# An antibody Fv against a Rieske domain

The starting design is an antibody Fv that sits across a short helix and the neighbouring loops of its target, a Rieske domain-containing protein from the Terrabacteria group. All structures and binding outcomes here come from computational prediction rather than measurement.

Target: MSWTKVLSVDSLAPGARQVVKVGENSILLINNNGQFHAVGNRCPHLKLSMTKGQITEDGAIVCPWHRSSFDLCSGAVKDWITWPPVVNKAMAAVSQPQALPVYPLRIEDGSIWIDA

Starting design: VH: QVQLPESGPRLVKPSETLSLTCSVSGESIDDGGYMWTWIRQHPGKGLEWIGNIFYFGLTIYSPSLKTRLTISIDTSKNQFYLRLNSATAADTAVYYCARSAFRMNENQAASYVMDVWGQGTTVTVSS VL: DIVMTQSPLSLPVTPGEPASISCRSSQSLLYSDGGYYLDWYLQKPGQSPQLLIYLASNRFSGVPDRFSGSGSGTYFTLKISRVEAEDVGVYYCMQTVELPLTFGQGTKVEIK

Computed backbone of the complex, before any changes:
Amino acid sequence: MSWTKVLSVDSLAPGARQVVKVGENSILLINNNGQFHAVGNRCPHLKLSMTKGQITEDGAIVCPWHRSSFDLCSGAVKDWITWPPVVNKAMAAVSQPQALPVYPLRIEDGSIWIDA
Amino acid sequence: QVQLPESGPRLVKPSETLSLTCSVSGESIDDGGYMWTWIRQHPGKGLEWIGNIFYFGLTIYSPSLKTRLTISIDTSKNQFYLRLNSATAADTAVYYCARSAFRMNENQAASYVMDVWGQGTTVTVSS
Amino acid sequence: DIVMTQSPLSLPVTPGEPASISCRSSQSLLYSDGGYYLDWYLQKPGQSPQLLIYLASNRFSGVPDRFSGSGSGTYFTLKISRVEAEDVGVYYCMQTVELPLTFGQGTKVEIK
Repeated sequence: MSWTKVLSVDSLAPGARQVVKVGENSILLINNNGQFHAVGNRCPHLKLSMTKGQITEDGAIVCPWHRSSFDLCSGAVKDWITWPPVVNKAMAAVSQPQALPVYPLRIEDGSIWIDA
Repeated sequence: QVQLPESGPRLVKPSETLSLTCSVSGESIDDGGYMWTWIRQHPGKGLEWIGNIFYFGLTIYSPSLKTRLTISIDTSKNQFYLRLNSATAADTAVYYCARSAFRMNENQAASYVMDVWGQGTTVTVSS
Repeated sequence: DIVMTQSPLSLPVTPGEPASISCRSSQSLLYSDGGYYLDWYLQKPGQSPQLLIYLASNRFSGVPDRFSGSGSGTYFTLKISRVEAEDVGVYYCMQTVELPLTFGQGTKVEIK
């Protein structure tokens, strides 16, 4: 694991997000009202993109596909496969809840650095 | 353009296995945004849902058919399959394959909907 | 099983006039997300079915705006504001809220 410069901090405005790649990792950078997060861009369930995931008032990101939700700070599962009807039950029966990866993030000299 | 031609024997004897292939062209079958679906239409009747499969092999079956039913997928051939054991005359139908796609609306409600259908193939179960 | 009952089963129409098809379910199609999980399909003569409406009221891409869906709970309606000759065929409603997924028996729309 090593620190990689990935983006200028000024290019990620409040409320904005951007996908970056560090090695083989697809990472979603989020500026949540001045708080920066780096999380896995692939939902743990089907590895589908988290890019359009909504952020809740209590600081979770919700997978747009099947509405698993994860704490932005820890990546801990809050809800697992709650949607849509029928499909959610079939998928939950054969899967174990998995946390969303969270990457250490540092801002130095106007740049965002990630330890991935 | 995505196409889903069905193929397989058009005549099946009672007690034998009904086997069909859906060949997907114009896109890759290994997309997590899709389920791959079998539907049938009985003579003079409406549509009946049979089951779905995801590219990674998870199936959802009609409970009334589940004990005789196997749906499988081969992503390397871009195909998915229907096997229905112990066929009877009641299994005579036009069989369709379909793509069930995840669709989101303006209010971020979403569902899987059958947005692409095959042409259908008639299978007759008769002595 | 959720039984889907369509009315009428046969609907003769005159081009240029409105048409309406109803679909009644034996149980509510509401899910905890506030959505009604009912879709409408059209099977034109000699063709495979095609999607018209999903989640009760959402018109699928490329479907003409003369088609609209509405309803809630156990009662849903598909309307055609001005029927065209190309709208003939069998219309099916389908619920996706509970296994098994079930269709209505169909409404055949044909020109008088």

Numbering is sequential along each chain. Binder residues are marked heavy or light, and the rest belong to the target.

Heavy F54, L58 and I60 of CDR-H2 cover the target's helical face of V87, A90, M91 and V94. CDR-H3 reaches target W65, H66 and W83, while the light chain cradles the loop from T82 to V86. Each round edits the parent sequence, meaning the best design so far.

## The helix and the loop leading into it

Introduce heavy L58W and what you get is a predicted decline in binding. The leucine lies against target A90, M91 and V94, whereas the tryptophan variant cannot be placed reliably. An indole may be too large for that seat.

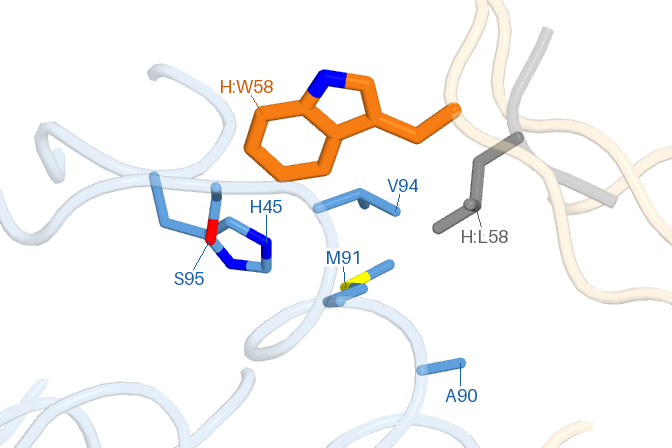
Heavy L58W near target A90, M91 and V94, with the old side chain gray, the new one orange and target residues blue. The close-ups each come from a single predicted structure, whose polar contacts are dashed; some don't hold up in repeat predictions, and the text doesn't count them.

In this binder, light T96Q does not appreciably alter predicted binding. Threonine and glutamine both only graze target P85 and V86, so the longer side chain finds nothing new and the parent stays.

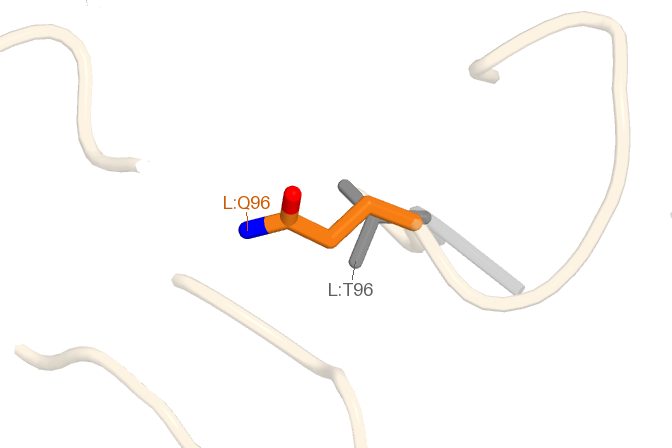
Light T96Q, with no target residue near enough to draw.

The light Y37E variant, modelled with the target, is seemingly a weaker binder. The CDR-L1 tyrosine hydrogen-bonds to target W83 and rests against P85; with glutamate, the pose is uncertain. Rings pair well with proline, and a carboxylate is probably a poor substitute on so nonpolar a surface.

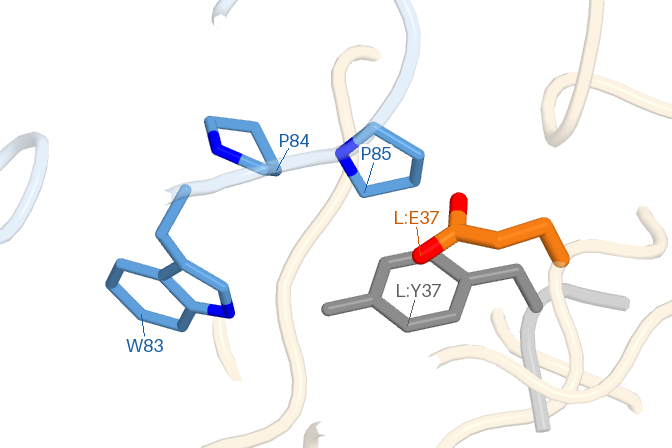
Light Y37E beside target W83, P84 and P85.

In silico, the affinity of heavy F54D + heavy Y112R declines relative to the parent. Heavy F54 covers target V87 and M91, while heavy Y112 hydrogen-bonds to H66 and leans on P84 and V87. No dependable pose emerges for the variant. Burying charge is a plausible cost, though neither edit can be blamed alone.

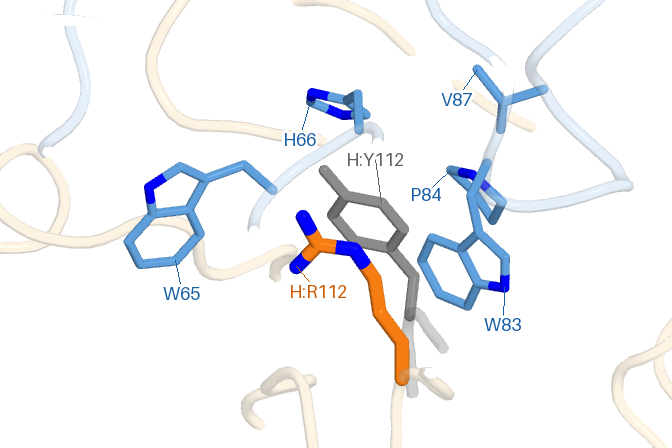
Heavy Y112R among target W65, H66, W83, P84 and V87.

## CDR-H1, CDR-H2 and CDR-L1

Where heavy G33R is made, predicted affinity is preserved. The glycine only brushes target W65, and arginine settles against it. Meanwhile light Y31 loses its hold on target T82 and W83, and light Y37 its hydrogen bond to W83. Gain and loss may cancel, and the edit is dropped.

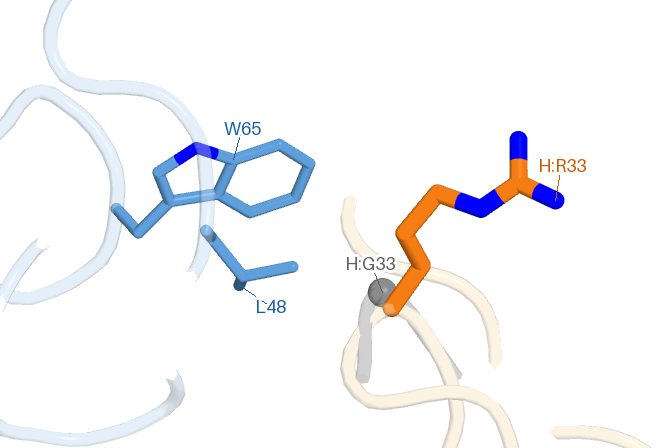
Heavy G33R near target L48 and W65.

Introduce heavy L58Y and the prediction is weaker binding. Leucine's fit against target A90, M91 and V94 again gives way to an uncertain pose. With tryptophan and tyrosine both faring worse, this spot seems to prefer a compact aliphatic side chain.

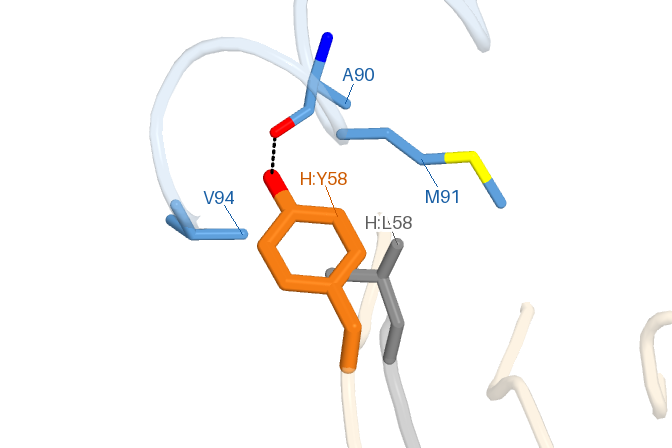
Heavy L58Y facing target A90, M91 and V94.

Light Y31S leaves predicted binding about the same. The tyrosine hydrogen-bonds to target N88 and the T82 backbone and lies against W83 and P85, while serine merely skims P85. Those interactions apparently contribute less than they appear to. The parent stands.

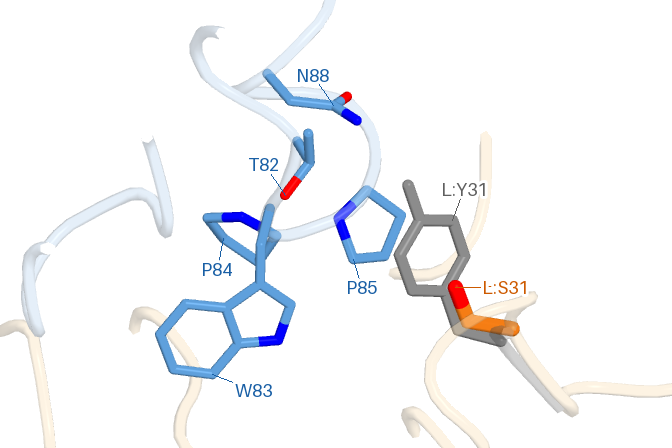
Light Y31S beside target T82, W83, P85 and N88.

Modelled in the complex, heavy F54L + heavy Y112F is seemingly no different as a binder and is set aside. Heavy L54 gives up target V87 and M91 and just reaches L46. Heavy F112 keeps P84 and V87 but cannot hydrogen-bond to H66. The pose shifts, bringing heavy F102 to target H66 and heavy M104 to R67 and I81, while other contacts loosen. Together, these positions appear to tolerate nonpolar replacements better than charged ones.

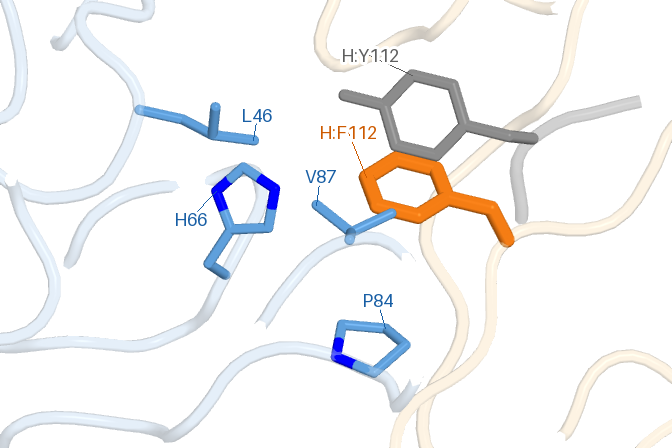
Heavy Y112F near target L46, H66, P84 and V87.

In silico, the affinity of heavy Y55H + light Y31F improves over the parent. Heavy Y55 hardly reaches target L46, whereas the histidine sits against L48. Light F31 retains P85 but loses W83 and the hydrogen bonds to T82 and N88. The Fv shifts too: heavy F56 gains target M91, heavy L58 leaves V94, and heavy F102 trades W65 and W83 for H66 and I81. Neither edit is tested alone, so the credit belongs to the pair, which becomes the parent sequence.

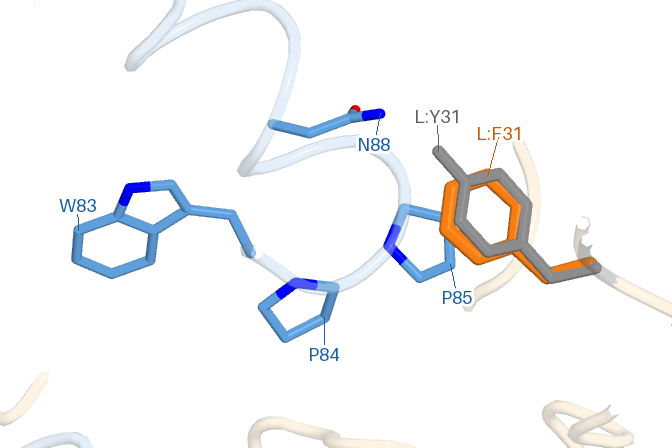
Light Y31F near target W83, P84, P85 and N88, with the old binder laid onto the new pose.

Where heavy Y34S is made, computed affinity climbs. The tyrosine only grazes target W65, and serine makes no lasting contact, so the effect is probably indirect. Removing the ring may let the Fv reseat: heavy L58 regains target V94 and heavy F102 returns from H66 to W65 and W83, although heavy F56 loses M91 and heavy I60 loses V86. The edit is carried forward.

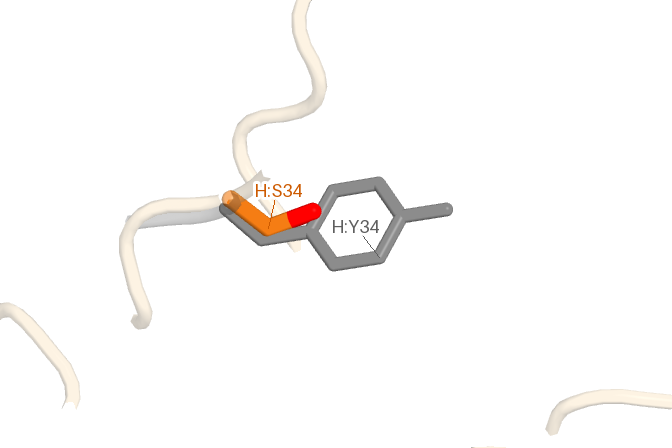
Heavy Y34S, with the old binder laid onto the new pose and no target residue close enough to draw.

## Around target W83 and V87

Introduce heavy Y112S + light L99F and you get a steep decline in predicted binding. In the parent, heavy Y112 hydrogen-bonds to target H66 and lies against W83 and P84, while light L99 meets V86. The variant has no trustworthy pose. Serine could leave a cavity and phenylalanine could crowd V86, but this round cannot separate the two.

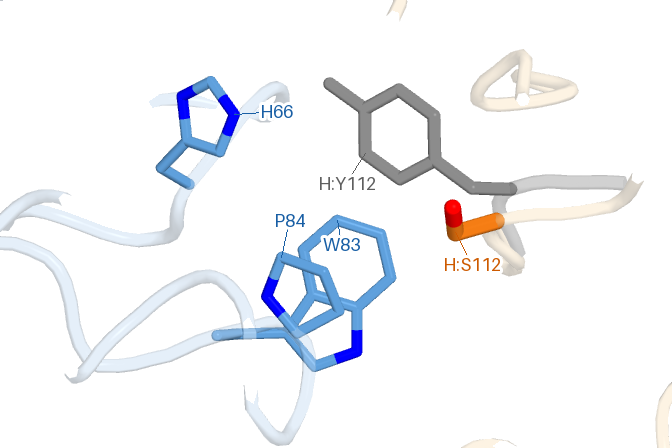
Heavy Y112S beside target H66, W83 and P84.

In this binder, heavy M35Y greatly boosts predicted binding and joins the parent sequence. Methionine and tyrosine both contact target V87, so much of the visible change lies elsewhere: heavy H55 gains target L46, heavy F56 recovers M91 and heavy I60 recovers V86, while light D33 loses its packing against R67. The stiffer ring may fill the space by V87 better and brace CDR-H2.

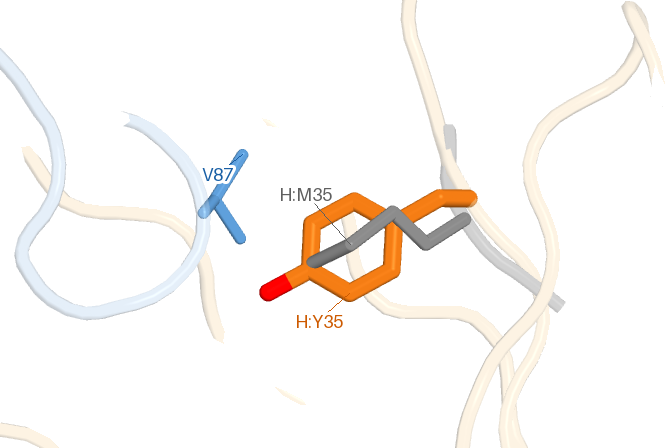
Heavy M35Y against target V87.

The modelled heavy S111L variant is seemingly a weaker binder. Both serine and leucine only brush target W83, and heavy Y112 actually gains packing against H66. The contacts do not explain the decline.

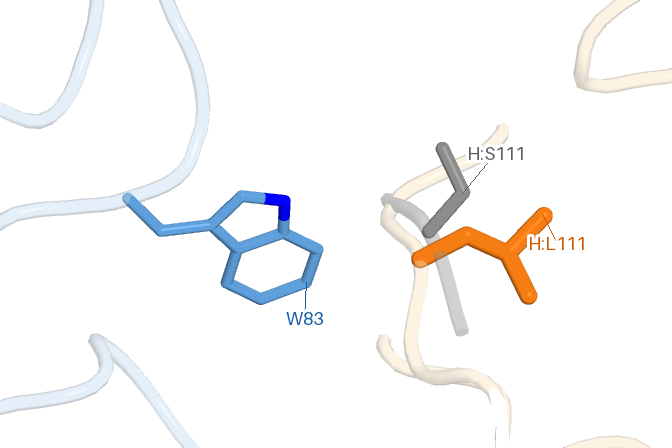
Heavy S111L near target W83.

In silico, the affinity of heavy F56W falls below the parent's. Tryptophan meets target L46 and M91 just as phenylalanine does, and heavy Y112 gains packing against H66. However, heavy H55 loses L46 and heavy I60 loses V86, suggesting that the larger ring unsettles its CDR-H2 neighbours.

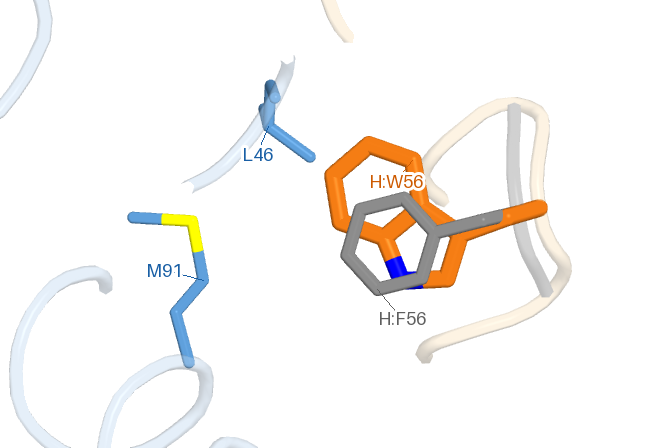
Heavy F56W with target L46 and M91.

## The light-chain rim and CDR-H2

Where light A56V + light L101I is made, predicted affinity holds, and the parent is unchanged. Light position 56, in CDR-L2, makes no steady contact with either side chain, and isoleucine at light 101 gives up only a faint touch on target V86.

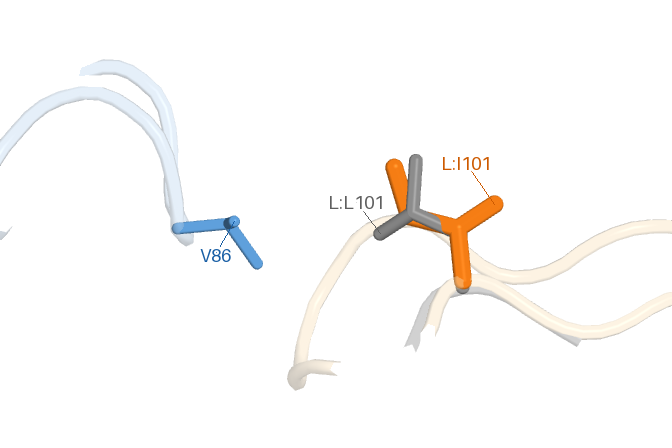
Light L101I near target V86.

Introduce light E98Y and there is no real shift in predicted binding, so it is not kept. Glutamate and tyrosine both merely skirt target V86, which probably explains why exchanging a charge for a ring matters so little.

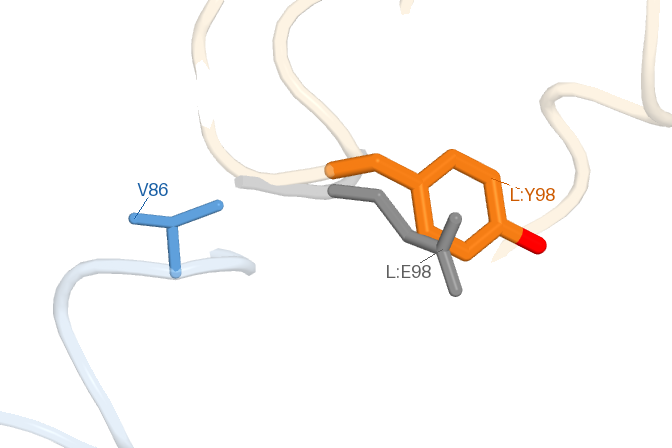
Light E98Y near target V86.

In this binder, heavy F54W does not noticeably alter computed binding and is not adopted. The indole covers target V87 and M91 as phenylalanine does. Heavy M104 gains target K52, but heavy Y35 loses V87 and heavy H55 loses L46, so the extra bulk seems to redistribute contacts without net benefit.

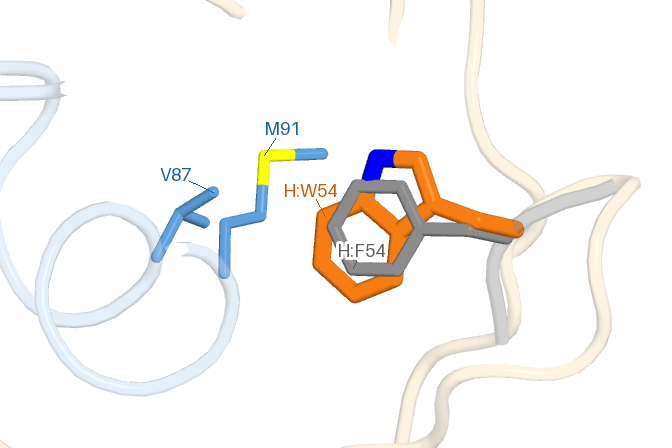
Heavy F54W against target V87 and M91.

## The assembled interface

The best design carries heavy Y34S + heavy M35Y + heavy Y55H + light Y31F. It is predicted to bind far better than the start, with a confidently modelled interface.

Final design: VH: QVQLPESGPRLVKPSETLSLTCSVSGESIDDGGSYWTWIRQHPGKGLEWIGNIFHFGLTIYSPSLKTRLTISIDTSKNQFYLRLNSATAADTAVYYCARSAFRMNENQAASYVMDVWGQGTTVTVSS VL: DIVMTQSPLSLPVTPGEPASISCRSSQSLLFSDGGYYLDWYLQKPGQSPQLLIYLASNRFSGVPDRFSGSGSGTYFTLKISRVEAEDVGVYYCMQTVELPLTFGQGTKVEIK

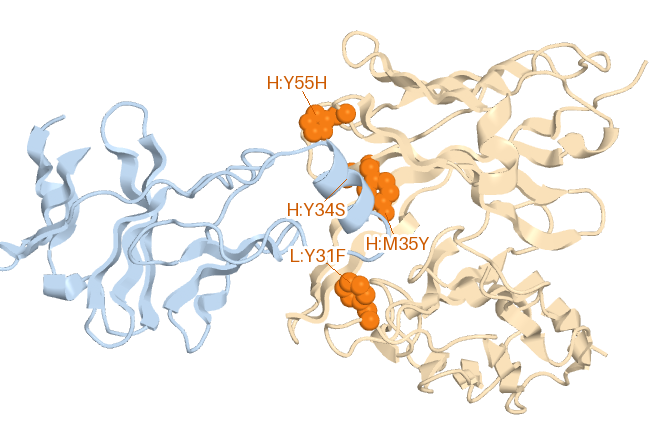
The whole final complex, with the target pale blue, the binder pale orange and side chains that differ from the start as orange spheres.

The predictions favor a closely fitted, largely nonpolar cover for the target's helix: tyrosine at heavy 35 against V87, a hydrophobic residue at heavy 54, phenylalanine at heavy 56 against L46 and M91, and leucine at heavy 58, flanked by heavy I60. A small serine at heavy 34 appears to help the seating, and heavy H55 and light F31 are favored as a pair.

Along the target's W83 to P85 loop, the models favor rings, notably light Y37 and heavy Y112, with heavy F102 spanning W65 and W83 and light L99 meeting V86. Polar links complete the modelled interface, including heavy Y112 to target H66, heavy Q108 to Q54 and a salt bridge from light D33 to R67, though none is tested in isolation.

The predictions argue against tryptophan or tyrosine at heavy 58, tryptophan at heavy 56, leucine at heavy 111 and glutamate at light 37. They also disfavor charging heavy 54 and 112 together, or shrinking heavy 112 while enlarging light 99. Throughout, they reward a good fit across neighbouring residues more than added bulk.